Substitutions in a nanobody designed against CsgF

The target is the curli production assembly/transport component CsgF from Flavobacteriales.

Target sequence: MKTSGIIVFLLTVSFFSAQNIKIQIADLPKDRVEGYNQSFFCLVGALKKSDKNQASRLISDQLKADNSDLLIQNLSGGISFERKMKMHQTGTIEIDGVMYPAVQYKYEADSSVSPTDIITVVFQNDGKIKKIIPYYSK

Starting nanobody, numbered sequentially along the chain: EVQLVESGGGLVQPGGSLTLSCAASGSTFIIFLMAWYRQAPGKKRELVAGINYGGITNYADSVKGRFTISRDNAKNSVYLQMNSLRAEDTAVYYCAVSVDMLGIDYHWGQGTLVTVSS

Computed backbone of the complex, before any changes:
């Protein structure tokens, strides 16, 4: 049986590599960045209080329940809750061909030109947190 | 592109030992989570052991006391020392790594077969 109508095939070579996480530094709209910062600092506040429910609501719905129960334990190895952080840079990260907004944070007391303790947070458009990458390479 | 090279699988008698190794390369970020999973025929892939960058480990109940996970951060490598092997440990073992703390998206190795048979 024939199919009439327009069939649009975007000819792409689909490759499912391991995630390639490369931040591209770029300005993001200020109102969006304010929302992203609020999401991250609310998460940090929830973690300081050990409030798993509040922390879970700030994380992408793709997070399985098992992973949400381990979140505080894993963060104890990657983020210092007692050290004050500030926004460092904004940009985008490509994950599996999709671009996501990202904000990098540094500890406020770190005055180095190229700090290694940069926390990279990847956001969804709705402001939920998709990834927290606690260390830039090296 | 993160690339994983696994080694160390093979055939071993019950009560024997094997060491699995996995080296990661190509990551711009420090690899935070490293883990070993296994999949026996007809079963779901299951976590065997995990280790984060700070050295905190977790193990499946079935392997506690027999298996030890470790990592060498300078080599971006993770190891699984498997002792007192049993027939039920027979499976394809997969290295898995993630740069993020949430553990949603792993990079997976190709798998290495461990067979425990008399």
């Amino acid at each position: 049986m024939k199919t009439s109508g327009i069939i649009v095939f975007l000819l792409t070579v689909s490759f499912f590599s391991a995630q390639n996480i490369k931040i591209q530094i770029a300005d993001l709209p200020k109102d969006r960045v304010e929302g992203y910062n609020q999401s991250f600092f609310c998460l940090v506040g929830a973690l300081k209080k050990s409030d798993k429910n509040q922390a879970s609501r700030l994380i992408s719905d793709q997070l399985k329940a098992d992973n949400s129960d381990l979140l505080i334990q894993n963060l104890s190895g990657g983020i210092s809750f007692e050290r004050k952080m500030k926004m460092h840079q904004t940009g985008t990260i490509e994950i599996d061909g999709v671009m996501y907004p990202a904000v990098q944070y540094k500890y406020e007391a770190d005055s180095s030109v190229s700090p290694t303790d940069i926390i990279t947070v990847v956001f969804q458009n709705d402001g939920k947190i998709k990834k927290i990458i606690p260390y830039y390479s090296k | 592109e993160v690339q994983l090279v696994e080694s160390g699988g093979g055939l071993v008698q019950p009560g024997g030992s094997l060491t699995l190794s996995c080296a990661a390369s190509g990551s711009t970020f420090i690899i935070f989570l490293m883990a070993w999973y296994r999949q026996a025929p007809g079963k779901k892939r299951e976590l065997v052991a995990g280790i984060n960058y700070g050295g905190i480990t977790n193990y499946a109940d079935s392997v506690k006391g027999r298996f030890t996970i470790s990592r060498d951060n300078a080599k971006n490598s993770v190891y699984l020392q498997m002792n007192s092997l049993r027939a039920e440990d027979t499976a394809v073992y997969y290295c898995a790594v993630s740069v993020d703390m949430l553990g949603i998206d792993y990079h997976w190795g190709q798998g290495t077969l461990v067979t425990v048979s008399s």

All structures and binding outcomes described here were computed by a predictive model, not measured.

Step 1. Judged against the starting design, changing the binder's tyrosine 53 to isoleucine conferred essentially no change in predicted binding. Both side chains at this CDR2 position rested against target Tyr135, and binder Leu102 added a contact with target Leu75. The aromatic ring therefore seemed dispensable here when another hydrophobic group took its place. The starting design remained the running best.

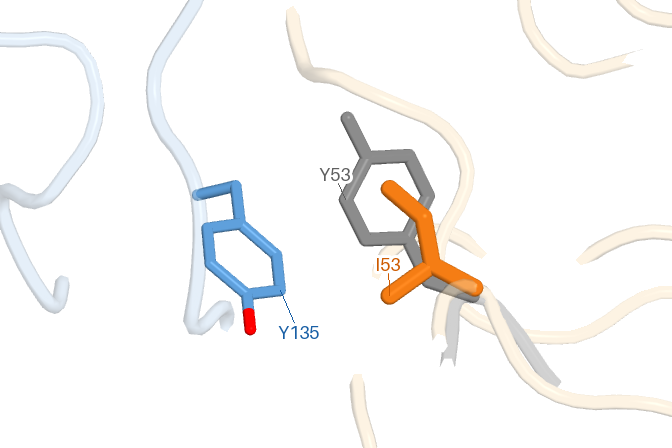
Tyrosine 53 to isoleucine beside target Tyr135, with the old side chain gray, the new one orange and the target blue. In every panel, a dashed line is a polar contact in that particular model; the description keeps to bonds found in a majority of the models.

Step 2. In the variant combining threonine 28 to arginine, asparagine 52 to arginine and methionine 101 to tyrosine, modelled binding was far weaker than in the running best. Binder Thr28 in CDR1 and Asn52 in CDR2 had only grazed the target, whereas Met101 in CDR3 had nestled among target Leu75, Gly78, Ile79, Ile132 and Pro134. A rigid ring may fit that hydrophobic pocket poorly, but the variant could not be placed reliably, and no single substitution could be blamed. All three were dropped.

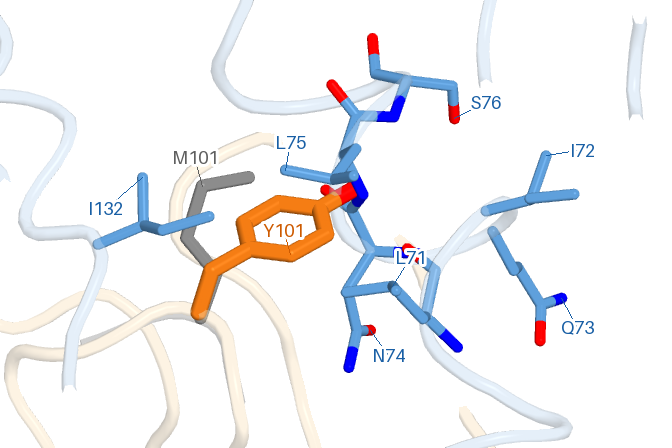
Methionine 101 to tyrosine, overlaid on the earlier pose, with target Leu71 through Ser76 and Ile132.

Step 3. With aspartate 105 changed to threonine, the binder was predicted to underperform the running best. Asp105 in CDR3 had formed a salt bridge with target Lys131, while the neutral threonine found no lasting partner. The binder shifted, gaining contacts through Asp100 and Leu102 and losing one through Ile104. Those gains apparently did not make up for the missing charge pair, and aspartate stayed.

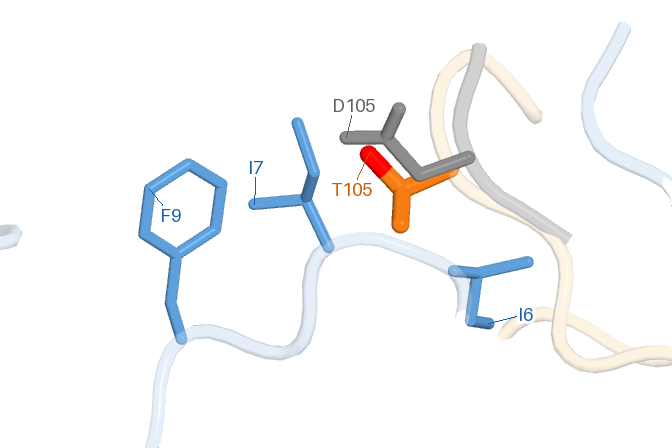
Aspartate 105 to threonine, with the old binder overlaid on the new pose and target Ile6, Ile7 and Phe9 drawn.

Step 4. The aspartate 105 to serine variant showed reduced predicted binding and was set aside. No dependable arrangement of the complex emerged. Like threonine, serine offers a hydroxyl but no charge, which suggested that polarity alone could not replace the attraction to target Lys131.

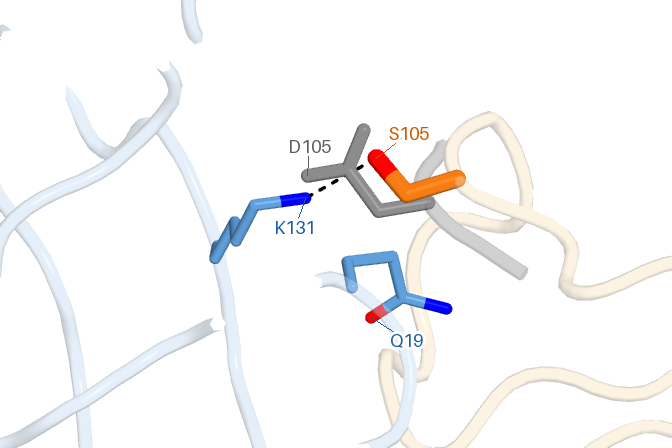
Aspartate 105 to serine, with target Gln19 and Lys131.

Step 5. Changing tyrosine 53 to leucine in CDR2, together with glycine 103 to aspartate and isoleucine 104 to threonine in CDR3, greatly weakened predicted binding. Binder Ile104 had lain against target Gln62 and Leu63, while Gly103 had made no consistent contact. Glycine permits backbone shapes that other residues resist, so replacing it may have strained the loop. The variant's placement was uncertain, however, and the three effects could not be separated. None was kept.

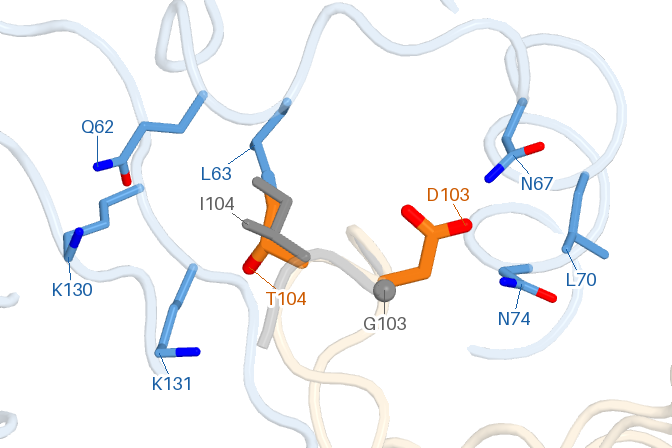
Isoleucine 104 to threonine and glycine 103 to aspartate, with target residues including Gln62, Leu63 and Lys131.

Step 6. Relative to the running best, aspartate 100 to lysine conferred sharply diminished binding in the model. Asp100 in CDR3 had leaned on target Lys131 and formed a salt bridge with it. The variant gave no trustworthy pose, but placing one positive charge beside another plausibly turned attraction into repulsion. The substitution was rejected.

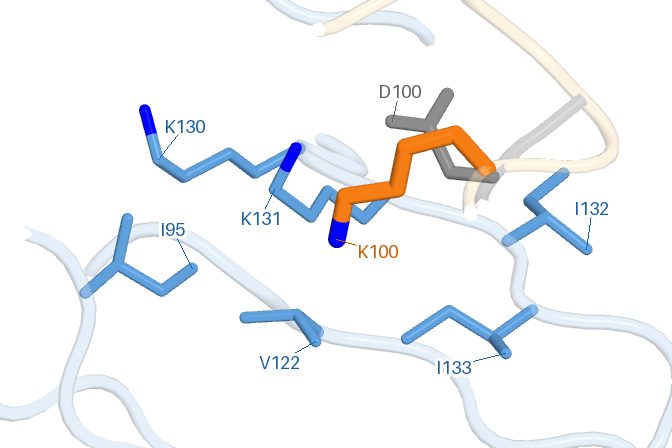
Aspartate 100 to lysine, overlaid on the earlier pose, with target residues including Lys130 through Ile133.

Step 7. In the methionine 101 to aspartate variant, the predicted association was far weaker than in the running best. Binder Met101 had filled the pocket around target Leu75 and Ile79, while its backbone hydrogen-bonded to target Asn74 and Ile132. Aspartate is shorter, and burying its charge among nonpolar groups is costly. That was the likely penalty, although the variant could not be positioned with confidence. Methionine was retained.

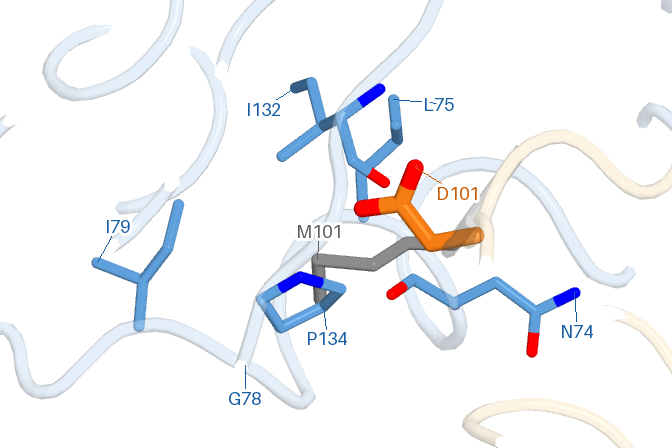
Methionine 101 to aspartate, with target Asn74, Leu75, Gly78, Ile79, Ile132 and Pro134.

Step 8. With isoleucine 30 changed to threonine, the binder was predicted to outperform the running best. Ile30 in CDR1 had touched target Tyr135 and Ser137. Threonine instead settled against target Tyr136 and hydrogen-bonded to its backbone, something an isoleucine side chain cannot do. The pose also shifted, bringing hydrogen bonds from binder Asn52 to target Asn74 and from binder Asp100 to the backbone of target Ile132, plus contact between binder Leu102 and target Leu75. The benefit may thus have been spread across the interface. This variant became the running best.

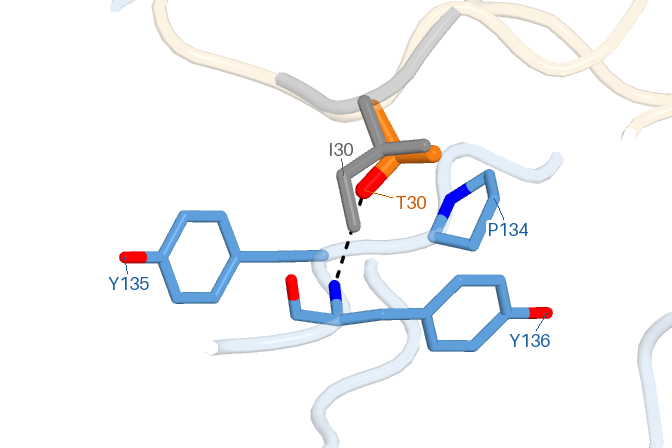
Isoleucine 30 to threonine, with the old binder overlaid on the new pose beside target Pro134, Tyr135 and Tyr136.

Step 9. The variant carrying phenylalanine 32 to serine, tyrosine 53 to alanine and isoleucine 56 to methionine showed greatly reduced predicted binding. In CDR1, Phe32 had covered target Asn74, Gly78 and Pro134, but serine scarcely reached the proline. In CDR2, Ala53 lost touch with target Tyr136, and Met56 only brushed target Gln73 and Ser76. The binder moved and lost the hydrogen bonds from Thr30 and Asn52. Removing two rings probably left too little packing surface, though no substitution was tested alone. The set was discarded.

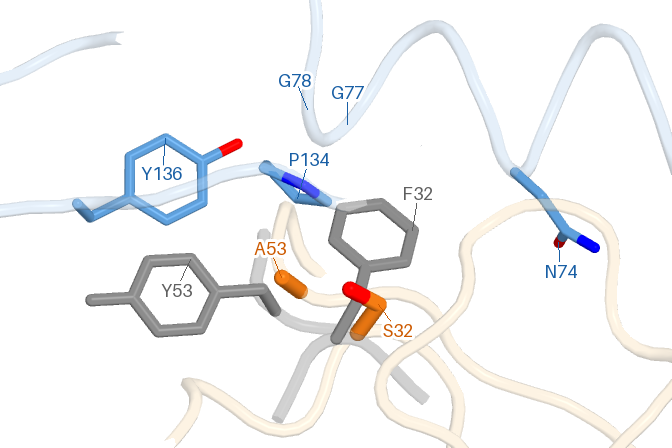
Phenylalanine 32 to serine and tyrosine 53 to alanine, with target Asn74, Gly77, Gly78, Pro134 and Tyr136.

Step 10. In CDR3, methionine 101 to threonine severely weakened computed binding and was not kept. Threonine preserved the backbone pairing with target Ile132 and even added a hydrogen bond there, but it no longer packed against that residue or target Gly78. The pose shifted, costing contacts at binder Asn52 and Leu102. An extra hydrogen bond seemed a poor trade for a well-filled hydrophobic pocket.

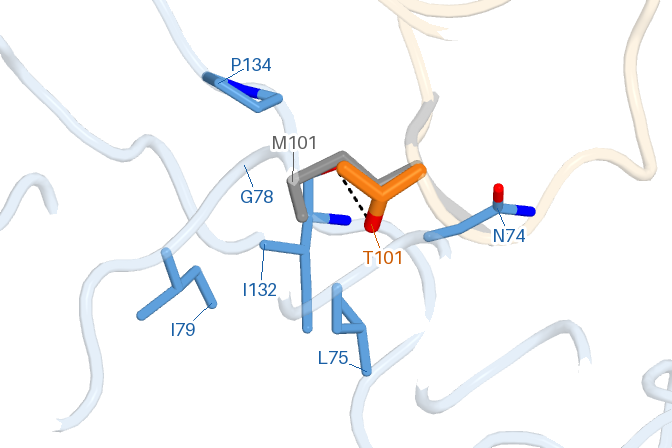
Methionine 101 to threonine, with target Asn74, Leu75, Gly78, Ile79, Ile132 and Pro134.

Step 11. Judged against the running best, asparagine 52 to isoleucine conferred improved predicted binding. This CDR2 position gave up its hydrogen bond to target Asn74 and instead packed against both Asn74 and Gly77. Binder Glu1 also picked up a contact with target Ser17. A glycine leaves a helix surface open, and covering it with a nonpolar side chain may have been worth more than a hydrogen bond for which water competes. Ile52 joined Thr30 in the running best.

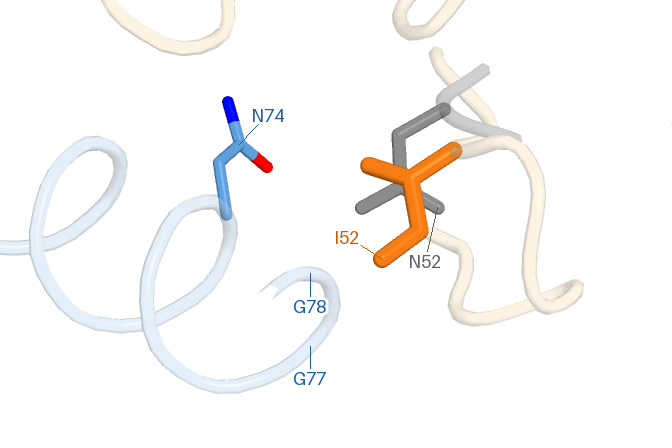
Asparagine 52 to isoleucine, with target Asn74, Gly77 and Gly78.

Step 12. In the variant combining threonine 28 to isoleucine, leucine 33 to isoleucine and isoleucine 104 to serine, modelled binding was stronger than in the running best. In CDR1, position 28 stayed marginal, and position 33 drew back from target Asn74. In CDR3, Ser104 kept the contact with target Leu63 and added a hydrogen bond to target Lys131, while Leu102 reached target Leu71. The new hydrogen bond was a plausible contributor, but the credit belonged to the group. All three were carried forward.

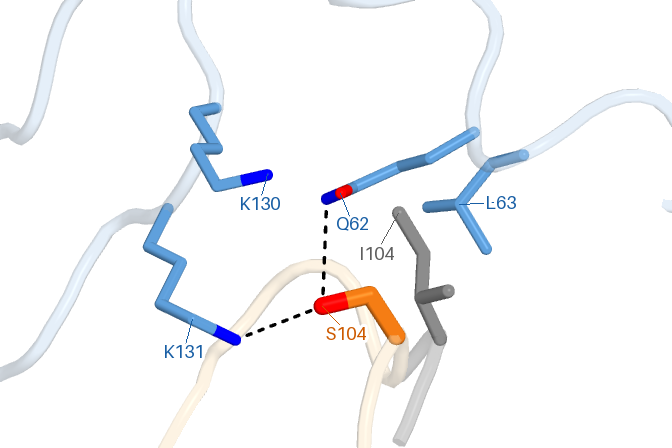
Isoleucine 104 to serine, with target Gln62, Leu63, Lys130 and Lys131.

Step 13. With aspartate 100 changed to tyrosine, the binder was expected to underperform the running best. Aspartate had contacted target Lys131 and hydrogen-bonded to the backbone of target Ile132. Tyrosine exchanged that bond for one to target Gln19 and spread across target Ile21, Lys131 and Ile133. Elsewhere, binder Ile56 and Val99 lost contacts and Leu102 swapped some partners. The ring may have gained its surface at its neighbours' expense, and aspartate stayed.

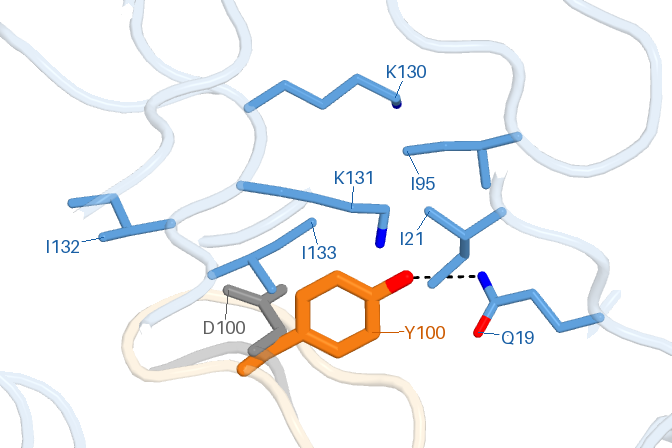
Aspartate 100 to tyrosine, with target residues including Gln19, Ile21, Lys131 and Ile133.

Step 14. The phenylalanine 32 to tyrosine variant showed essentially unchanged predicted binding. The ring kept its packing, reached target Tyr136 and added hydrogen bonds to the backbone of target Asn74 and Gly78. These extra contacts did not explain the tie, though the cost of stripping water from the hydroxyl may have offset them. The running best kept phenylalanine.

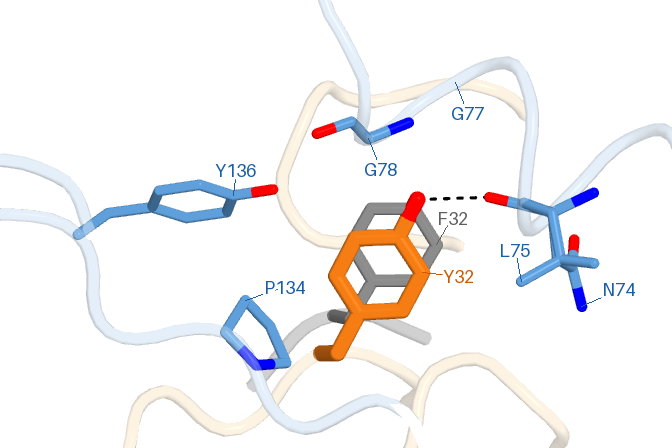
Phenylalanine 32 to tyrosine, with target residues including Asn74, Gly78, Pro134 and Tyr136.

Step 15. In CDR3, aspartate 105 to alanine greatly weakened predicted binding and was rejected. Aspartate had rested against target Gln19 while pairing with target Lys131, and without it the model found no convincing pose. Alanine, serine and threonine all lack the negative charge, which pointed to the salt bridge as the important feature.

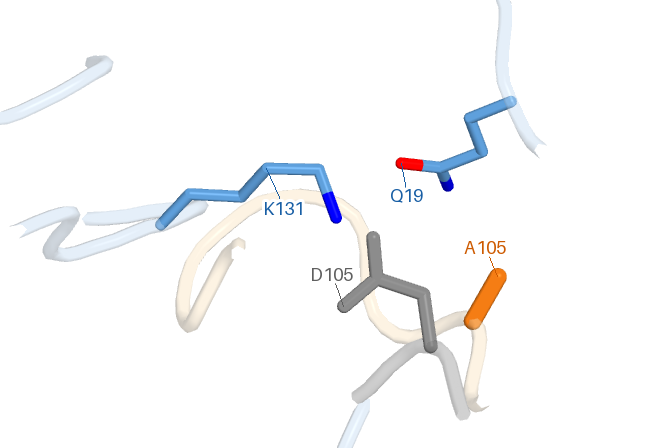
Aspartate 105 to alanine, overlaid on the earlier pose, with target Gln19 and Lys131.

Step 16. Compared with the running best, aspartate 100 to methionine conferred much poorer computed binding. Methionine lay against target Lys131 and Ile133 but lost the hydrogen bond to the backbone of target Ile132. As the pose shifted, binder Leu102 gained a backbone hydrogen bond, yet both it and Val99 lost packing. Taken with lysine and tyrosine, this suggested that the site suited a short, acidic side chain. The substitution was dropped.

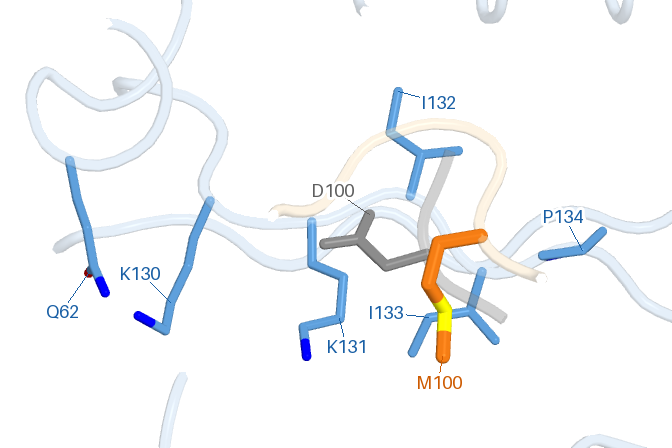
Aspartate 100 to methionine, with target Gln62 and Lys130 through Pro134.

The best design overall came from step 12 and was predicted to bind far better than the start, with a confidently modelled interface. It carried threonine 28 to isoleucine, isoleucine 30 to threonine, leucine 33 to isoleucine, asparagine 52 to isoleucine and isoleucine 104 to serine.

Final sequence: EVQLVESGGGLVQPGGSLTLSCAASGSIFTIFIMAWYRQAPGKKRELVAGIIYGGITNYADSVKGRFTISRDNAKNSVYLQMNSLRAEDTAVYYCAVSVDMLGSDYHWGQGTLVTVSS

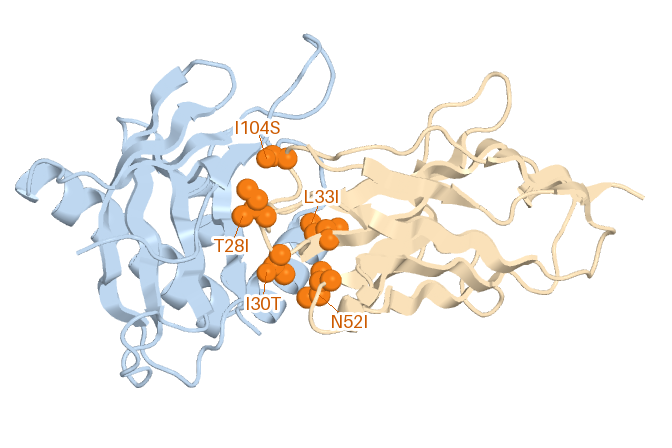
The final complex, with the target pale blue, the binder pale orange and side chains that differ from the start as orange spheres.

Against CsgF, the predictions favored a CDR3 that combined hydrophobic packing with polar partners for target Lys131. Binder position 101 called for a long, flexible, nonpolar side chain, with methionine fitting between the helix bearing target Leu75 and the strand bearing target Ile132, and binder Leu102 extending the patch. Aspartate was preferred at 100 for its bond to the target backbone and at 105 for its salt bridge. Serine at 104 was supported only as part of a group.

In the binder's other loops, the predictions favored a small hydrogen-bonding residue at 30 and a branched hydrophobic one at 52. They accepted phenylalanine or tyrosine at 32, and tyrosine or isoleucine at 53. They argued against removing either aspartate, putting a short polar or charged residue at 101, or trimming both rings at 32 and 53, although that last change was tried only alongside a substitution at 56.